# Designing a minibinder against a Sphingomonas DUF3168 protein

The target, a DUF3168 domain-containing protein from Sphingomonas: MSSPIAAAELGIFDALSAGVTLAPVFQDVPDGTTAPIVILAELSGDPIGGKGSRSLRLSLTVTTEVWQEQRQPILDLQEEVRVAIDGRKLLVDGYEVTMISAGSEARQVGPAQYFGTSTFDGFVTPA

The starting design, an 89-residue minibinder: SKKRSPEEFKELLKEFDGEMKKFSRESLDFGVRYVKSGGKLQDVIDLFTQIGLFMVDNMGNNEEEKKALKKIMEKHLKPLIEKVVKKAQ

Folding the sequences together gives this model.
Amino acid sequence: MSSPIAAAELGIFDALSAGVTLAPVFQDVPDGTTAPIVILAELSGDPIGGKGSRSLRLSLTVTTEVWQEQRQPILDLQEEVRVAIDGRKLLVDGYEVTMISAGSEARQVGPAQYFGTSTFDGFVTPA
Amino acid sequence: SKKRSPEEFKELLKEFDGEMKKFSRESLDFGVRYVKSGGKLQDVIDLFTQIGLFMVDNMGNNEEEKKALKKIMEKHLKPLIEKVVKKAQ
Repeated sequence: MSSPIAAAELGIFDALSAGVTLAPVFQDVPDGTTAPIVILAELSGDPIGGKGSRSLRLSLTVTTEVWQEQRQPILDLQEEVRVAIDGRKLLVDGYEVTMISAGSEARQVGPAQYFGTSTFDGFVTPA
Repeated sequence: SKKRSPEEFKELLKEFDGEMKKFSRESLDFGVRYVKSGGKLQDVIDLFTQIGLFMVDNMGNNEEEKKALKKIMEKHLKPLIEKVVKKAQ
């Protein structure tokens, strides 16, 4: 049986890739990649019920970037990210992953450049 | 499976009770947000029960211990679910 964190990463990546249409989704961004992009930036897990537990409390950060003068495109991208994951039951490699949005923010980082972060928390547990 | 002494068994029960208290405290907001976002309450019940049963399996060494841990699990999960229902209204 694979590790719970690896299963969670795969399940979340697949859900984002399937649900996000406005940008490609990456775990690792290739050199020369242009916006718009979505990055599975951080996934961490804390064991539930003691050391060695295969049930984890998860924390996820997804980052987004668009090269647009207007703010709306980054907000639209963030909504796709949210819908792809929020409240969904993901079944992967003998685990169940459930994530809920914990918030998002977007900021202008250049004249035609917006950067966003979206956070989620949830659980992975053997199914 | 390795059998615990009576003292070790008492410490197991105390440790598990603490873990369930921590889980209950830390998962309440998740359960409320899941239901408020349109998720089914039954999905929360199933998820939290599944996690609780896994904790029982992970921490108990034999069926006697697991039976005792399940009683503690149920003691914590019932009030947790009741709080989710109340706060999600």

The binder lays its first two helices across a patch of target strands and adjoining loops, including the loop from Ile48 to Ser55. All structures here are computed, and every effect on binding is judged from those models rather than measured. Each variant makes one change to the reference, the best design up to that point.

## 1. Asn58 to arginine

Q: The binder's Asn58, on helix 2, hydrogen-bonds to the backbone of target Gly49. What does arginine in place of Asn58 do?

A: Predicted binding is weaker, so the starting design remains the reference. Arginine keeps that bond, adds one to the backbone of target Lys51 and touches target Ser53. However, binder Phe54 and Met59 each lose some contact with this loop, suggesting that the longer side chain disturbs its neighbours' fit.

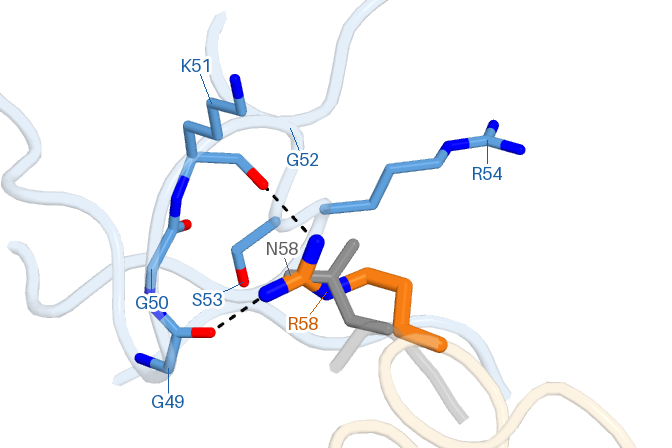
Arginine (orange) in place of Asn58 (gray), with target residues Gly49 to Arg54 in blue. Only one of the repeated predictions is pictured each time, with dashes for its possible hydrogen bonds; the text counts only contacts that most of the models share.

## 2. Phe23 to tyrosine

Q: On helix 1, the binder's Phe23 rests against target Ile48 and Phe123. How does tyrosine in place of Phe23 fare?

A: Predicted affinity is lower, and phenylalanine stays. Tyrosine still meets Ile48 but leaves Phe123, which binder Phe48 now touches. The added hydroxyl is probably a poor match for this hydrophobic patch.

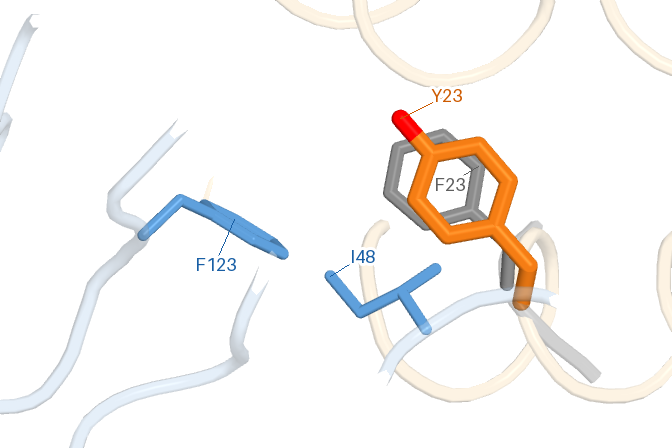
Tyrosine in place of Phe23, with target Ile48 and Phe123.

## 3. Asp43 to glutamate

Q: The binder's Asp43, on helix 2, only grazes target Lys89. What comes of glutamate in place of Asp43?

A: The predicted effect is about neutral, leaving the reference as it is. Glutamate offers the same charge with a longer reach, yet finds no lasting partner on the target.

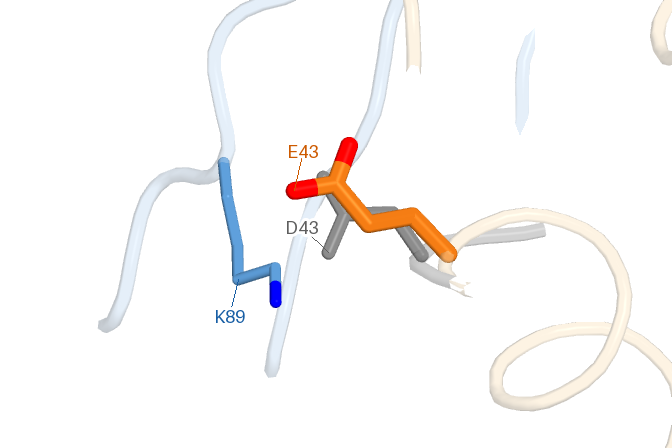
Glutamate in place of Asp43, with target Lys89.

## 4. Gln50 to leucine

Q: The binder's Gln50, on helix 2, lies against target Thr125 and hydrogen-bonds to the backbone of Pro126. What happens with leucine in place of Gln50?

A: Predicted binding is stronger, and this variant becomes the reference. Leucine gives up the hydrogen bond and sits against target Thr125 and Ala127. Covering their methyl groups may be worth more than a bond that water can also supply. The gain comes even though binder Leu47 leaves target Thr98, and binder Phe54 leaves target Ser53 and Arg54.

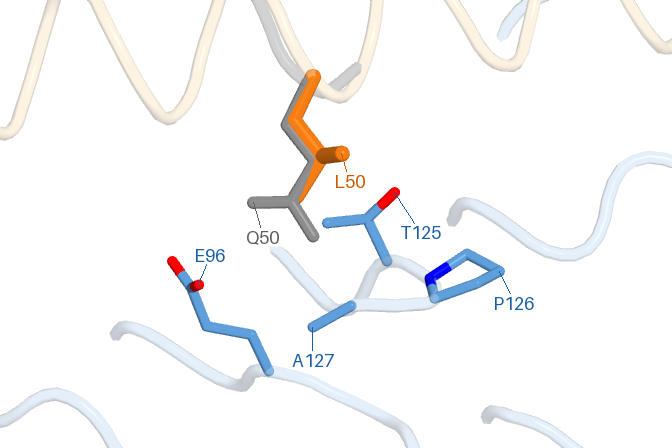
Leucine in place of Gln50, with target Glu96, Thr125, Pro126 and Ala127.

## 5. Ile51 to valine

Q: From helix 2, the binder's Ile51 reaches target Ile48, Phe123 and Thr125. What is the effect of valine in place of Ile51?

A: The predicted effect is negative, so isoleucine is kept. One carbon smaller, valine retains Ile48 and Thr125 but falls short of Phe123, probably leaving the hydrophobic centre underfilled. Binder Arg33 also ends up near the like charge of target Arg57.

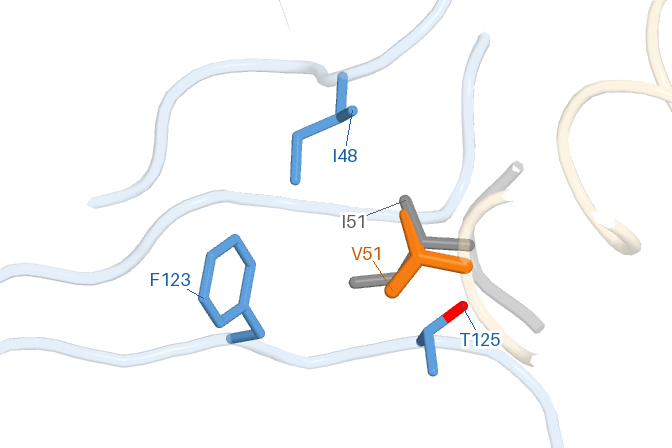
Valine in place of Ile51, with target Ile48, Phe123 and Thr125.

## 6. Arg33 to glutamine

Q: The binder's Arg33, on helix 1, lies along target Ile100, hydrogen-bonds to the backbone of Ser101 and forms a salt bridge with Asp121. How does glutamine in place of Arg33 compare?

A: Predicted affinity is much lower, and the change is dropped. Glutamine keeps only the Ile100 contact. Being shorter and uncharged, it replaces neither the salt bridge nor the backbone bond, which likely accounts for much of the loss.

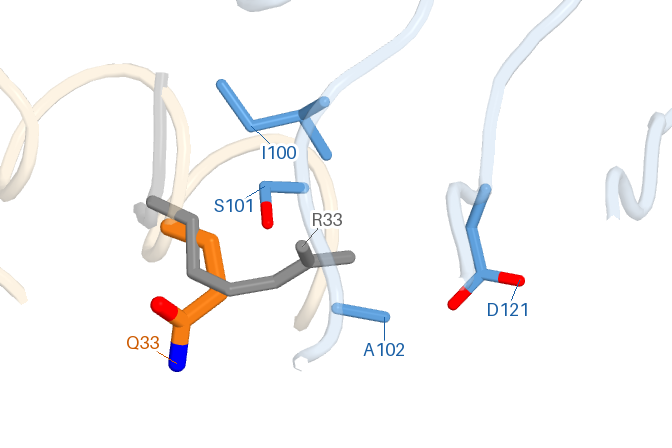
Glutamine in place of Arg33, with target Ile100, Ser101, Ala102 and Asp121.

## 7. Phe30 to leucine

Q: The binder's Phe30, on helix 1, covers target Thr98, Ile100, Asp121, Gly122 and Phe123. What follows from leucine in place of Phe30?

A: Predicted binding is weaker, so the reference stands. Leucine touches all of these except Thr98, while binder Phe23, Tyr34 and Leu50 each shed some contact. A flat ring probably covers the strands better, particularly where Gly122 leaves the backbone exposed.

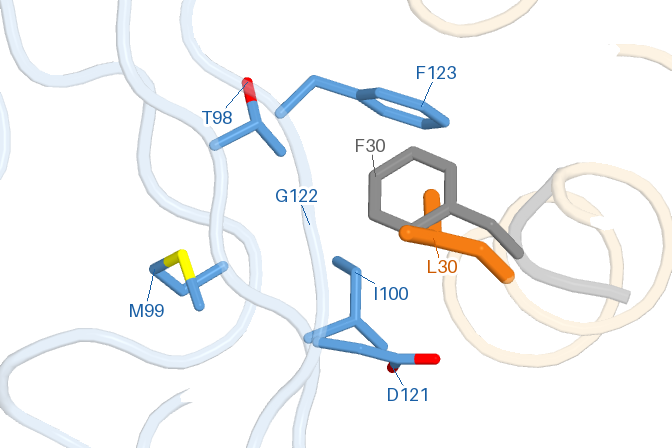
Leucine in place of Phe30, with target Thr98 to Ile100 and Asp121 to Phe123.

## 8. Phe30 to tyrosine

Q: At that same binder position, over target Thr98, Ile100 and Asp121 to Phe123, what about tyrosine in place of Phe30?

A: The predicted effect is strongly negative, and phenylalanine again stays. Tyrosine hydrogen-bonds to Thr98 and keeps Ile100, Gly122 and Phe123, but loses Asp121. Burying a hydroxyl here may cost more, in room and in lost water contacts, than the new bond repays.

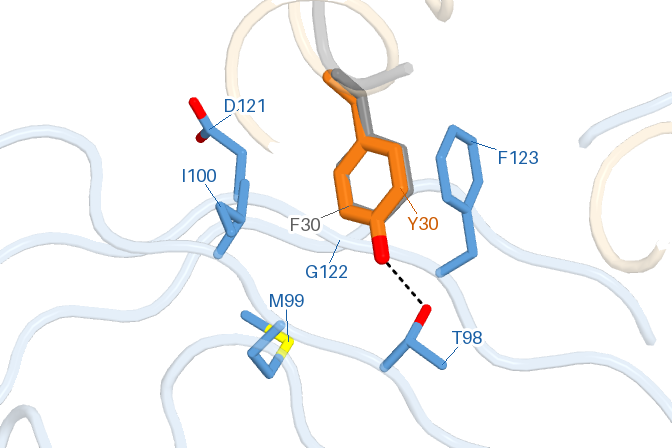
Tyrosine in place of Phe30, with target Thr98 to Ile100 and Asp121 to Phe123.

## 9. Met55 to tyrosine

Q: The binder's Met55, on helix 2, leans on target Ile48 and Gly49. What does tyrosine in place of Met55 bring?

A: Predicted binding is far weaker, and methionine is retained. Tyrosine keeps those contacts, reaches target Gly50 and hydrogen-bonds to the Gly49 backbone, but the binder shifts on the target. Its Glu19, Phe23 and Tyr34 lose target Gly49, Phe123 and Ile100, respectively. The new local bonding seems to come at the expense of how helix 1 sits.

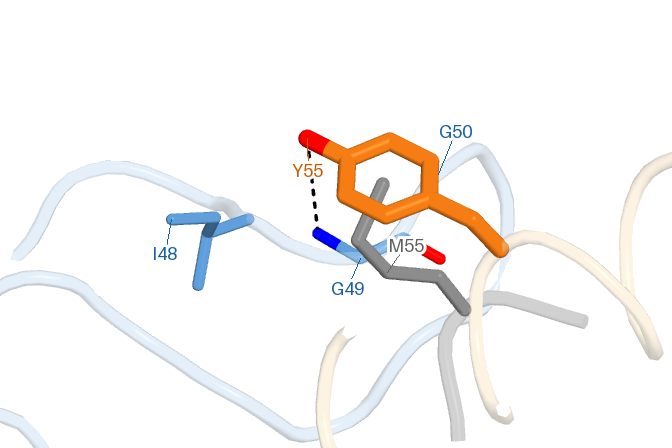
Tyrosine in place of Met55, with target Ile48, Gly49 and Gly50.

## 10. Gly38 to phenylalanine

Q: The binder's Gly38, on helix 1, has no consistent contact with the target. How does phenylalanine in place of Gly38 turn out?

A: Predicted affinity is higher, making this the new reference, with Leu50 carried along. The ring settles on target Asp86 and Gly87, and the gain likely comes from covering loop surface that glycine cannot reach. Nearby, target Thr98 trades binder Phe30 and Tyr34 for Leu47.

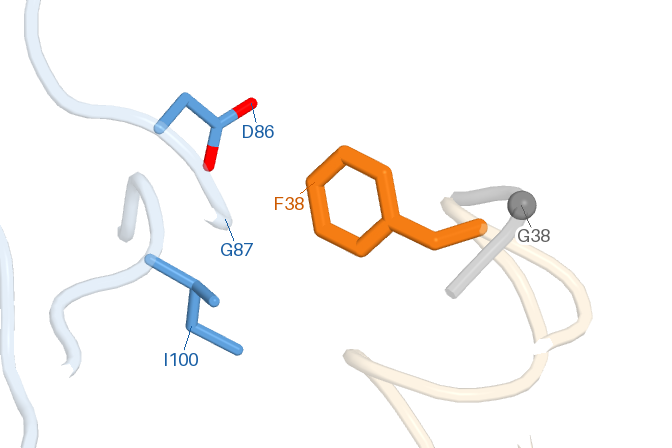
Phenylalanine in place of Gly38, with target Asp86, Gly87 and Ile100.

## 11. Arg33 to proline

Q: The binder's Arg33 still engages target Ile100, Ser101 and Asp121. What results from proline in place of Arg33?

A: Predicted affinity is far lower, so arginine stays. Like glutamine, proline keeps only Ile100, which again points to the value of arginine's polar contacts. It may also distort helix 1, since it lacks a backbone NH, and the salt bridge from binder Glu26 to target Arg57 does disappear.

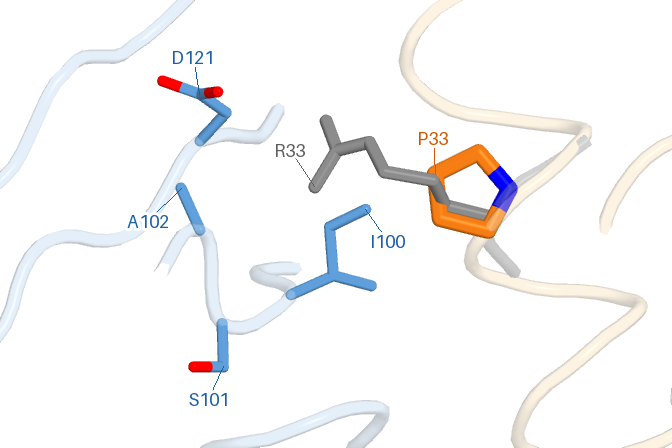
Proline in place of Arg33, with target Ile100, Ser101, Ala102 and Asp121.

## 12. Asn61 to aspartate

Q: Asn61 sits in a binder loop without any regular target contact. What does aspartate in place of Asn61 do?

A: Predicted binding is essentially unchanged, and the reference is kept. Aspartate also stays clear of the target, so its charge presumably has little to act on.

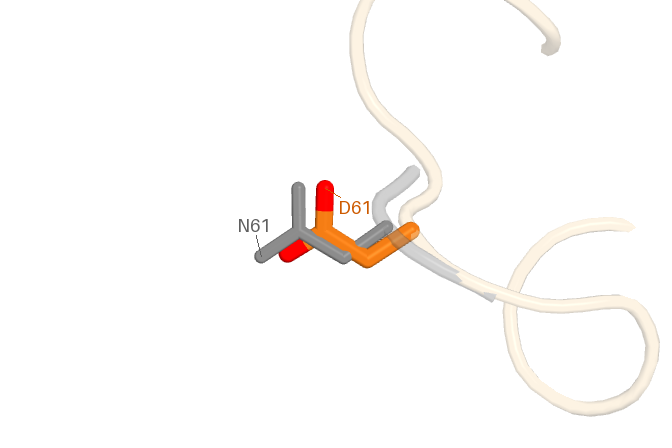
Aspartate in place of Asn61, with no target residue near enough to draw.

## 13. Pro79 to glutamate

Q: The binder's Pro79, on helix 3, has no stable contact with the target. How does glutamate in place of Pro79 fare?

A: Predicted affinity is about the same, and the change is not adopted. Glutamate makes no steady contact either. A hydrogen bond involving backbone appears between binder Glu26 and target Arg57, without evident benefit.

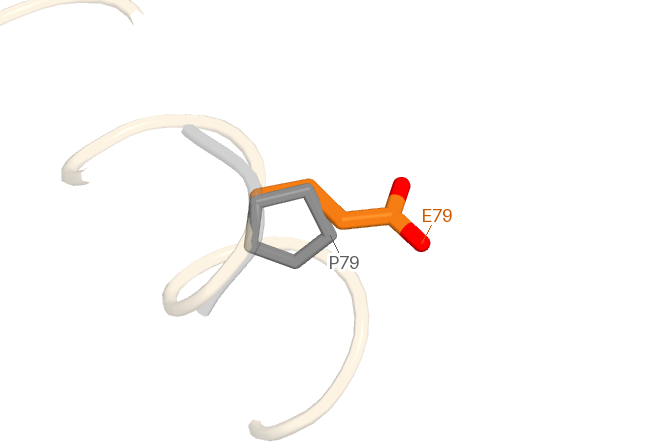
Glutamate in place of Pro79, with no target residue close enough to show.

## 14. Phe38 to tyrosine

Q: The binder's Phe38 lies on target Asp86 and Gly87. What happens with tyrosine in place of Phe38?

A: The predicted effect is negative, so phenylalanine is kept. Tyrosine preserves the packing and adds hydrogen bonds to Asp86 and the Gly87 backbone. The contacts do not explain the decline, though these bonds may simply fail to repay the displacement of water.

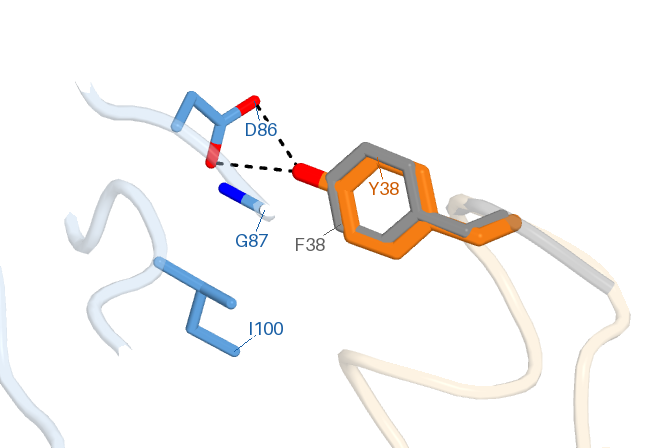
Tyrosine in place of Phe38, with target Asp86, Gly87 and Ile100.

## 15. Leu47 to alanine

Q: On helix 2, the binder's Leu47 presses against target Thr98. What is the effect of alanine in place of Leu47?

A: Predicted binding is weaker, and leucine remains. Alanine touches target Phe123 instead of Thr98, while binder Phe23 loses Phe123. Leucine's bulk probably fills this space and supports the surrounding packing in a way that a methyl group cannot.

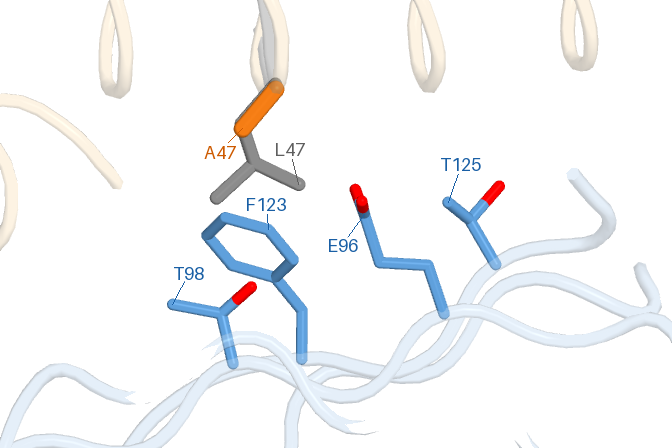
Alanine in place of Leu47, with target Glu96, Thr98, Phe123 and Thr125.

## 16. Phe38 to arginine

Q: Back where the binder's Phe38 meets target Asp86 and Gly87, how does arginine in place of Phe38 compare?

A: Predicted affinity is lower, and the reference holds. Arginine touches Gly87 and hydrogen-bonds to the backbone of Asp86, but forms no salt bridge with that acid. Taken with tyrosine, this suggests that the loop favours nonpolar cover over polar partners.

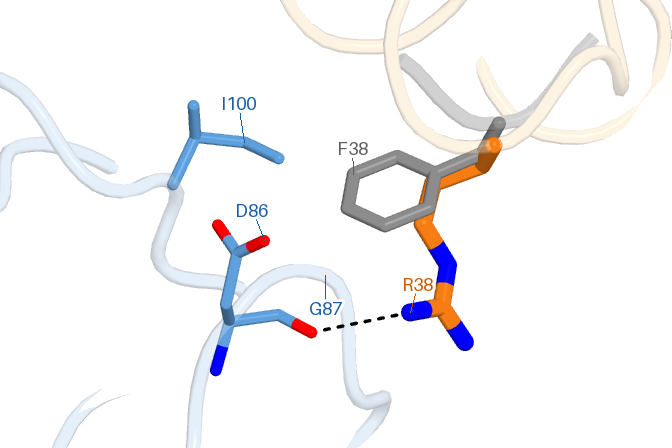
Arginine in place of Phe38, with target Asp86, Gly87 and Ile100.

## 17. Met55 to tryptophan

Q: The binder's Met55 still rests on target Ile48 and Gly49. What comes of tryptophan in place of Met55?

A: The predicted effect is roughly neutral, so methionine stays. Tryptophan meets the same residues, with some reshuffling of contacts elsewhere. Size alone therefore seems not to explain tyrosine's result, which may owe more to its bonding with the loop and the accompanying shift.

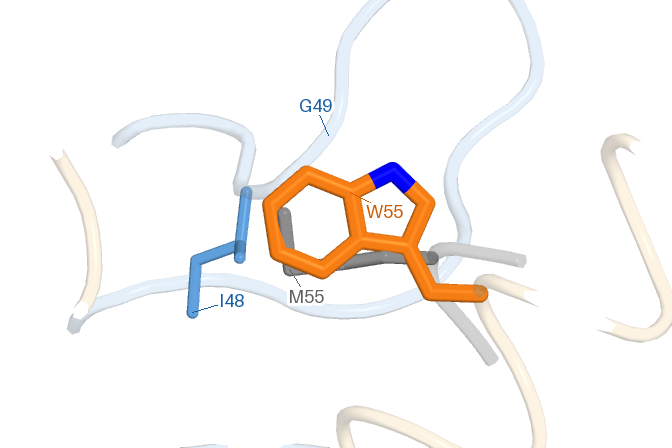
Tryptophan in place of Met55, with target Ile48 and Gly49.

## 18. Phe54 to serine

Q: In the current reference, the binder's Phe54, on helix 2, touches only target Pro126. What does serine in place of Phe54 bring?

A: Predicted binding is stronger, and serine joins Leu50 and Phe38 in the new reference. It hydrogen-bonds to target Ser55, and further along the helix binder Asp43 gains a salt bridge with target Lys89. A small polar residue may suit this polar edge better than a bulky ring, letting helix 2 settle more comfortably.

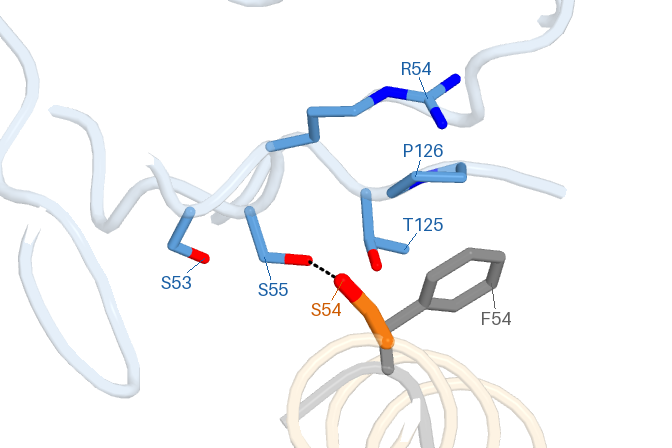
Serine in place of Phe54, with target Ser53, Arg54, Ser55, Thr125 and Pro126.

## 19. Ile51 to leucine

Q: The binder's Ile51 contacts target Ile48, Phe123 and Thr125. What follows from leucine in place of Ile51?

A: Predicted affinity hardly moves, and isoleucine is retained. Leucine loses Ile48 but keeps Thr125 and, unlike valine, Phe123, suggesting that enough bulk matters more than exact branching. Binder Ser27 gains a hydrogen bond to target Arg57, while the bridge from binder Asp43 to target Lys89 disappears.

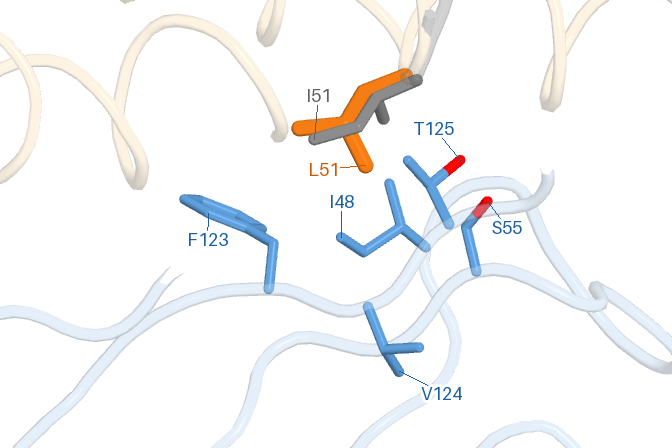
Leucine in place of Ile51, with target Ile48, Ser55 and Phe123 to Thr125.

## The resulting design

The best design overall is variant 18, with leucine in place of Gln50, phenylalanine in place of Gly38 and serine in place of Phe54. Its predicted binding is much stronger than the starting design's, and its interface is modelled with confidence.

Its sequence: SKKRSPEEFKELLKEFDGEMKKFSRESLDFGVRYVKSFGKLQDVIDLFTLIGLSMVDNMGNNEEEKKALKKIMEKHLKPLIEKVVKKAQ

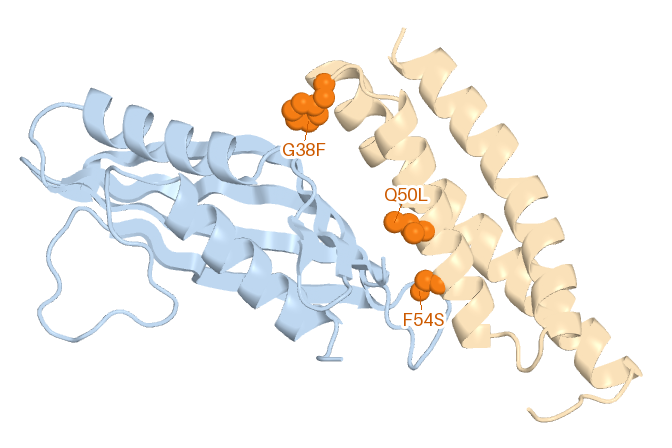
The whole final complex, with the target in pale blue, the binder in pale orange and the side chains that differ from the start as orange spheres.

## What this target wants from a binder

The predictions favour a well-filled hydrophobic centre over target Ile48, Ile100, Phe123 and Thr125. On the binder, that means phenylalanine at 23 and 30, leucine at 47, and isoleucine or leucine at 51, with methionine or tryptophan beside them at 55. They also favour extending nonpolar cover outward, with Phe38 on target Asp86 and Gly87, and Leu50 on target Thr125 and Ala127.

Among polar contacts, the models point most clearly to binder Arg33, which pairs with target Asp121 and the Ser101 backbone. Along the target's Ile48 to Ser55 loop, they prefer the binder's compact Ser54 and Asn58. Binder Glu26 also bridges to target Arg57, though it is never varied here, and the changes tried at binder positions 43, 61 and 79 make little predicted difference.

The predictions argue against replacing Arg33 with glutamine or proline, shrinking the side chain at 30, 47 or 51, putting arginine at 38 or 58, and putting tyrosine at 23, 30, 38 or 55. Several of those changes add hydrogen bonds and still lower predicted affinity, so the models favour a new bond only where the side chain making it also fits the surface.